# Editing a minibinder against a C39 family peptidase

The starting design was a helical minibinder of 91 residues that laid three helices against a loop-rich surface of its target, a C39 family peptidase from Acidobacteriota (possibly one domain of it). Every structure and binding effect described here was computed, not measured.

Target sequence: MPITTIQNVPLLPQPTDGVCWMKSAQMVYQWSQTSGNKGMKDPMSDSGFKTRYENNGDWWAGHNGILARTFNMKTHSSLSMDYDSLNKFMTKHGPVWTGLKKNWGGHNHGHVVVICGVADTGVLIHDPEPMNKGTAMWLTWDQINKAIKGITDADFQFLTAV

Starting binder: NKLRKLLAEKVPKIVKNMSEKDAKIFLKLLKERVKIIKKYYKEEGSEKVYDEYYKIRDKSRKEFKKMGPNGGKYSIKFGKVVRAVSKILNQ

The predicted pose of the binder on its target:
Amino acid sequence: MPITTIQNVPLLPQPTDGVCWMKSAQMVYQWSQTSGNKGMKDPMSDSGFKTRYENNGDWWAGHNGILARTFNMKTHSSLSMDYDSLNKFMTKHGPVWTGLKKNWGGHNHGHVVVICGVADTGVLIHDPEPMNKGTAMWLTWDQINKAIKGITDADFQFLTAV
Amino acid sequence: NKLRKLLAEKVPKIVKNMSEKDAKIFLKLLKERVKIIKKYYKEEGSEKVYDEYYKIRDKSRKEFKKMGPNGGKYSIKFGKVVRAVSKILNQ
């Protein structure tokens, strides 16, 4: 049974409830620094986004292109959620900052996680929730596809370091 | 306790320049938020508490949007207090 897991993607919990966008960007950034990729900027080096993070400021899905430009990340408007497509995608681009509608574990809200693994049954995510703990878990294809379809107003739903 | 001291020091400074109407709304939202943050840390893993938490958060965001341009300033100050409260209650 093939399982591909990207190494060196940390699990970074969010300290407050509005900052999943930053913590997920930090997970991708830290991976990029250990993988030898130097193109992505430290998300905390931008004073405006650092201040927003420190004030528990959330982010709006229609402006993810601004995050990508500021952090020097690649934008992707679509990504097929199946083993072959995602395995090929992540081999090329690394872990995936992913905007979605979180609808598991008692949640029903817009959220950002990092896809960092794939198996024939689904995807591994690093989730900055719950606050100060975070979660690494496998989602089935049905779960991840439903969650991705739950966001309809994103300019870009998937961001990568490369 | 540390929470009561924090709120007594920070909240009056924040609301002193608000209208009476806006201050009442701000204080009501903050009391509600503190209550649910306490549950969040006390009842780890509770799907009911997580659902309630995010409904209360979203209510706060909607209320600040209704306040027009002042709501943006209040939301920033509210977020700072929420962060400080969460830090105390996570200990």

The binder's helix 2 reached target Asp17 and the loop from Pro130 to Asn132. Helix 3 also met Asp17, along with target Asp58, Glu129 and the stretch from Gly105 to His109. Helix 4 lay across target Thr16, residues 53 to 55 and Asn132.

## E47D

Binder Glu47, in helix 3, rested against target Gly105 and Gly106. Shortening it to aspartate had a negative predicted effect, and the starting design remained the parent, the base for further edits. The variant could not be placed reliably, but since the charge was conserved, reach or helix stability may have mattered.

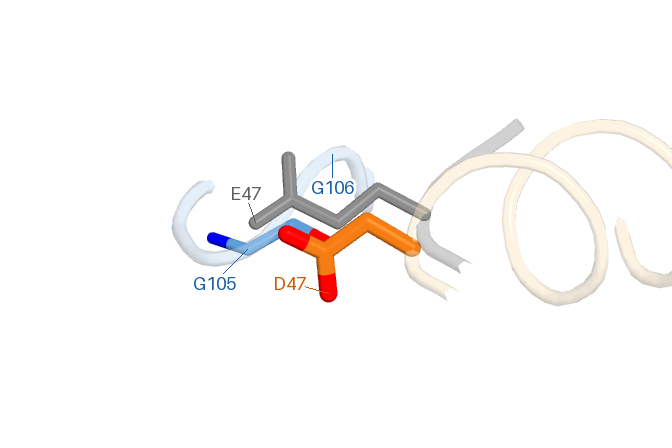
E47D beside target Gly105 and Gly106, with the old side chain gray, the new one orange and target residues blue. In every panel, a dashed line is a polar contact in that particular model; the text goes by what most predictions agree on, which may be fewer bonds.

## Y40F

In helix 2, binder Tyr40 lay against target Pro130 and Met131 and hydrogen-bonded to the Met131 backbone. With phenylalanine there, the design ranked lower. Its placement was uncertain, though the missing hydroxyl suggests that the hydrogen bond was useful.

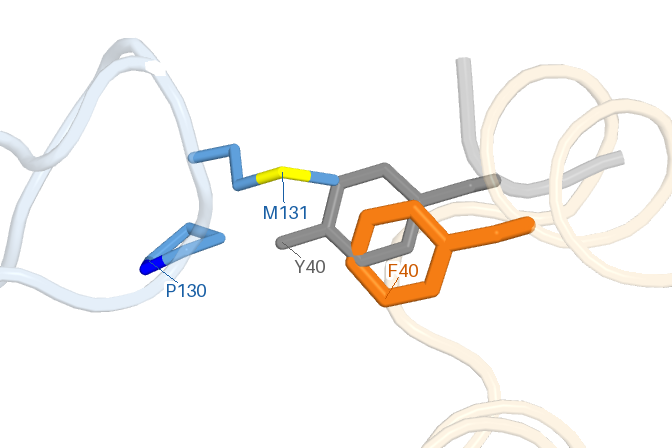
Y40F with target Pro130 and Met131.

## E44Q

Binder Glu44, a loop residue that only grazed target Lys133, became glutamine. The modelled interaction got weaker. No dependable structure emerged, but neutralizing the acid may have removed an attraction to the lysine.

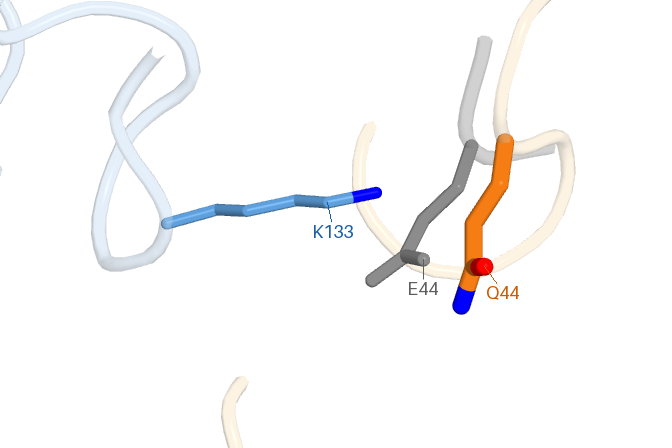
E44Q near target Lys133, overlaid on the parent's pose.

## Y41G + E47T

Glycine replaced binder Tyr41, a helix 2 residue hydrogen-bonded to target Asn132, while threonine replaced Glu47 beside the target's two glycines. This variant was predicted to bind worse. Its contacts were unresolved; both new residues tend to destabilize helices, so either could have contributed.

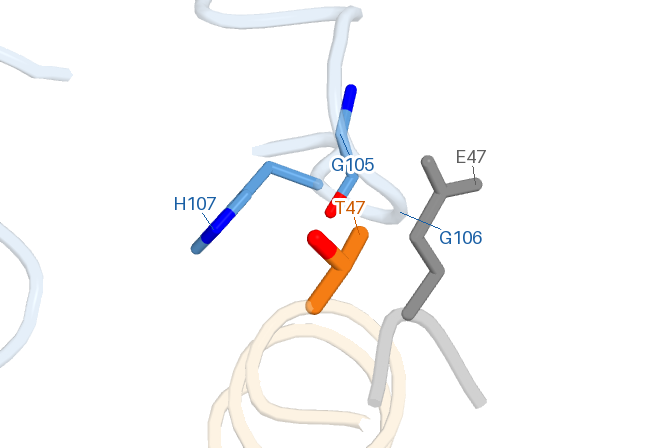
E47T near target Gly105, Gly106 and His107, overlaid on the parent's pose.

## E47I + Y50I

Binder Glu47 and Tyr50, which together covered target Gly105 through His107, both became isoleucine. The modelled interface deteriorated, leaving no trustworthy arrangement. Short, branched side chains may have followed this loop less well than a flexible acid and a flat ring.

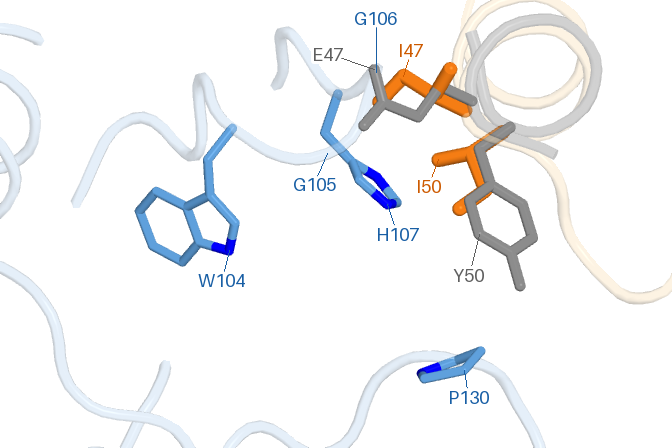
E47I + Y50I near target Trp104 through His107 and Pro130, overlaid on the parent's pose.

## E47D + R57K

Aspartate again replaced binder Glu47 by the target glycines, and lysine replaced Arg57, which leaned on target Asp17 from helix 3 and hydrogen-bonded to its backbone. The pair ranked lower, with an uncertain binding geometry. Lysine offers fewer hydrogen-bonding options than arginine, but E47D was already unfavorable alone, so the effect of R57K remained unknown.

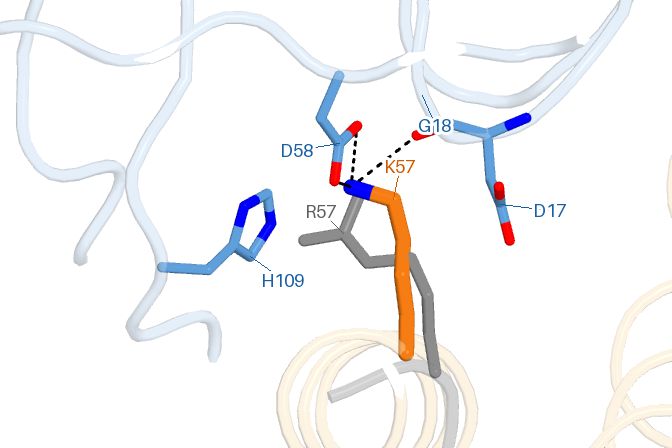
R57K among target Asp17, Gly18, Asp58 and His109.

## R33Q + E47Q

Glutamine replaced both binder Arg33, whose salt bridge tied helix 2 to target Asp17, and Glu47 on the target's glycine pair. The predicted effect was negative. New contacts could not be assigned; a neutral amide cannot form that salt bridge, although either edit might have been responsible.

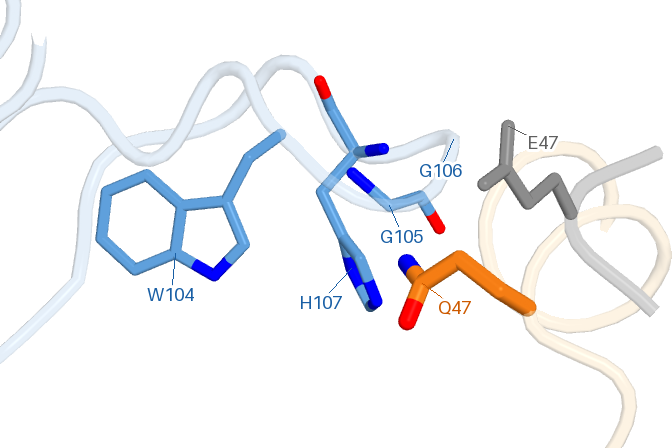
E47Q near target Trp104 through His107, overlaid on the parent's pose.

## E47P

Proline took the place of binder Glu47 against target Gly105 and Gly106. The modelled interaction weakened, and the binder's position was in doubt. Proline lacks glutamate's reach and charge, and it may also have strained the local backbone.

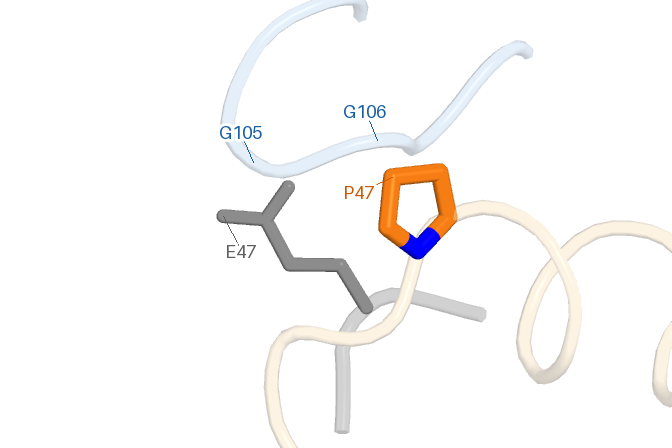
E47P beside target Gly105 and Gly106.

## Y40W + I76E

Binder Tyr40, the partner of target Pro130 and Met131, became tryptophan, while Ile76, which brushed target Asn55 from helix 4, became glutamate. The design was predicted to bind worse. Without a reliable structure, the bulkier ring, the lost hydroxyl and the added charge all remained possible causes.

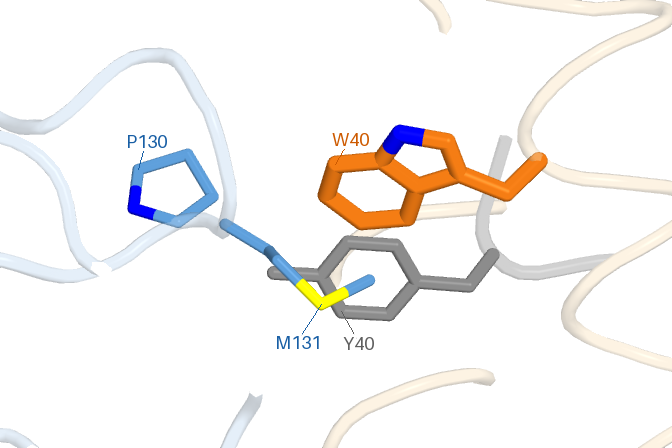
Y40W with target Pro130 and Met131.

## Y50Q + Y54L

Two binder tyrosines in helix 3 gave way to glutamine and leucine. Both had touched target His107, and Tyr54 had also met His109 and hydrogen-bonded to Glu129. The variant ranked lower and found no convincing placement. Aromatic rings may suit this histidine-bearing patch, though the edits were not tested separately.

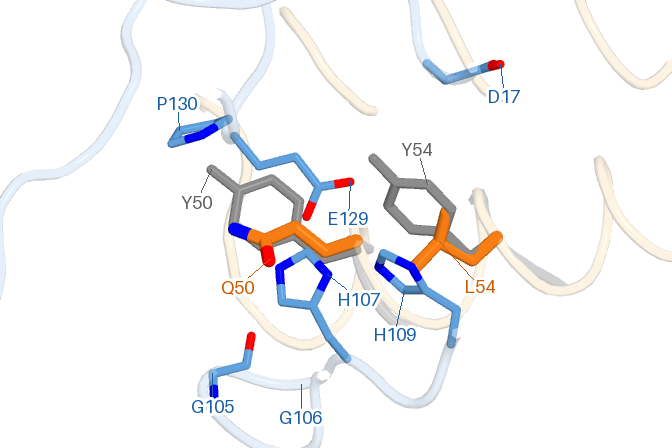
Y50Q + Y54L near target Asp17, His107, His109 and Glu129, overlaid on the parent's pose.

## N90S

Binder Asn90, at the end of helix 4, sat against target Asn132 and was shortened to serine. The modelled interface improved greatly, and this variant became the parent.

Ser90 only skimmed Asn132, and binder Tyr40 lost its contact with target Pro130, so the contacts did not explain the gain. Perhaps the smaller side chain let the helix end settle more easily.

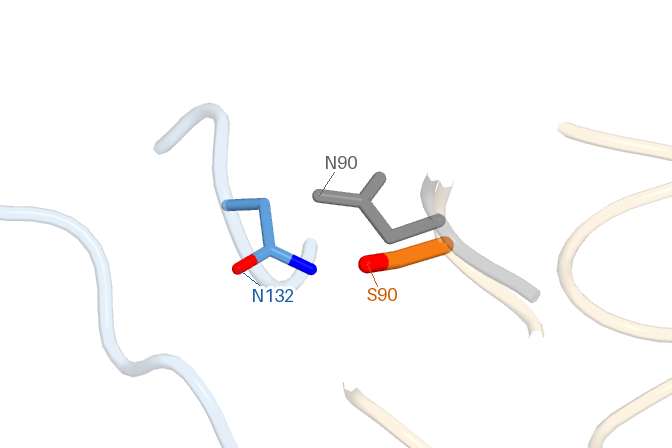
N90S beside target Asn132.

## K80R + R83F

In helix 4 of the new parent, arginine replaced Lys80, which had rested on target Asn55. Phenylalanine replaced binder Arg83, which had contacted target Thr16 and Glu54 and hydrogen-bonded to the backbone of target Tyr53. The variant was predicted to bind better, and both edits were carried forward with N90S.

Arg80 kept the Asn55 contact and added a hydrogen bond. Phe83 gave up the backbone bond but nestled against target Pro15, Thr16, Tyr53 and Glu54, a patch whose carbon surfaces plausibly suit a ring. Elsewhere, binder Tyr40 and Tyr50 gained contact with target Pro130, and binder Arg57 formed a salt bridge with target Asp17. Neither edit could be credited alone.

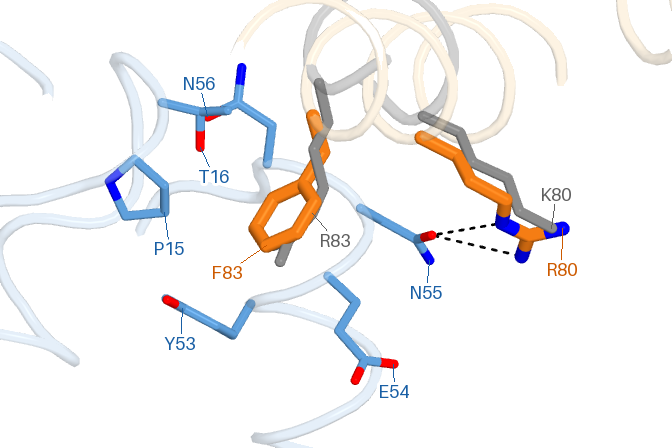
K80R + R83F with target Pro15, Thr16 and Tyr53 through Asn56.

## G79L

Binder Gly79, in helix 4, lay just within reach of target Glu54, Asn55 and Asn56. Leucine there had a negative predicted effect and was not kept.

Leu79 made only glancing contact with Asn55. Binder Phe83 gained target Asn56, and binder Tyr41 traded packing against target Met131 for a bond to its backbone. However, binder Tyr50 left target Pro130, and binder Asp51 lost its backbone hydrogen bond with target Gly106. The added bulk may have shifted the whole binder.

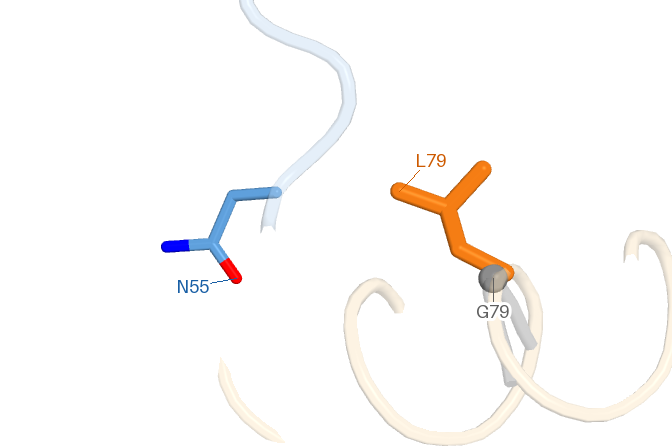
G79L beside target Asn55, with the parent overlaid on the variant's pose.

## Y40H + Y53F

Histidine replaced binder Tyr40 on target Pro130 and Met131. Phenylalanine replaced the binder's own Tyr53, in helix 3, which had touched target Met131 and Asp17 and hydrogen-bonded to the latter. The modelled interaction got much weaker, so the parent stood.

His40 retained only its packing against Met131, while Phe53 kept both neighbors without the bond. The binder also lost the Glu44 salt bridge to target Lys133, the Asp51 bond to target Gly106 and the Tyr54 contact with target His107. Removing both hydroxyls probably loosened the wider interface, though each edit's share was unknown.

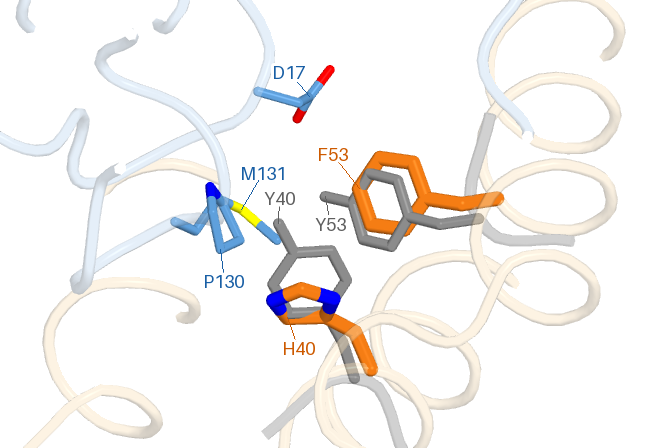
Y40H + Y53F with target Asp17, Pro130 and Met131.

## G45M + Y50L

Binder Gly45, a loop residue with no lasting target contact, became methionine, and Tyr50, which spanned target His107 and Pro130, became leucine. This variant ranked below the parent.

Met45 reached target Asn132, but Leu50 held only Pro130. Binder Tyr41 gained a bond to the backbone of target Pro15, while binder Tyr40, Tyr41 and Glu44 lost their packing against target Pro130, Met131 and Lys133, respectively. The new contacts apparently did not repay these losses.

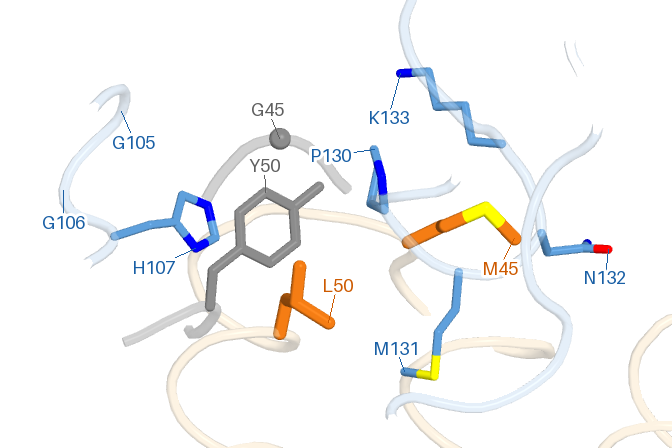
G45M + Y50L with target Gly105 through His107 and Pro130 through Lys133.

## The final design: K80R + R83F + N90S

The best design carried these three edits and was predicted to bind far better than the start.

Final binder: NKLRKLLAEKVPKIVKNMSEKDAKIFLKLLKERVKIIKKYYKEEGSEKVYDEYYKIRDKSRKEFKKMGPNGGKYSIKFGRVVFAVSKILSQ

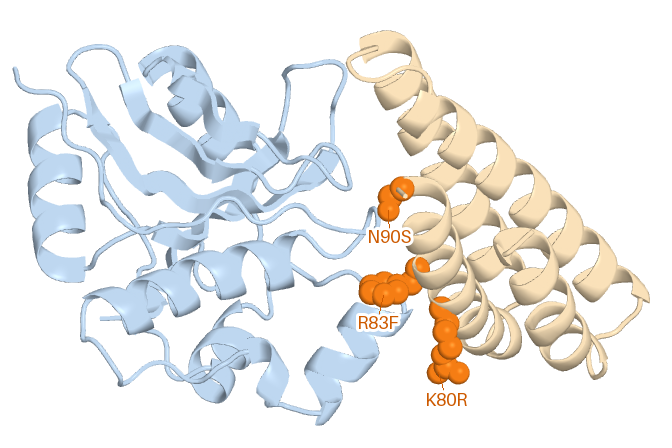
The final complex, with the target pale blue, the binder pale orange and side chains that differ from the start as orange spheres.

## What this target wants from a binder

The predictions favored a polar cluster around target Asp17, with arginines at binder positions 33 and 57 and tyrosine at 53, plus binder Arg61 paired with target Asp58. They also favored tyrosines against the target's loops: binder Tyr40 bonded to the Met131 backbone, Tyr50 across His107 and Pro130, and Tyr54 by the histidines and Glu129. Glutamate was preferred at binder positions 44 and 47. In helix 4, the preference was for a small serine at 90 and for arginine at 80 together with phenylalanine at 83.

The predictions argued against replacing binder Glu47, neutralizing Glu44, removing the Tyr40 hydroxyl or putting a bulky leucine at Gly79. Replacing the other interface tyrosines, Arg33 or Arg57 also looked unfavorable, although that evidence came only from paired edits.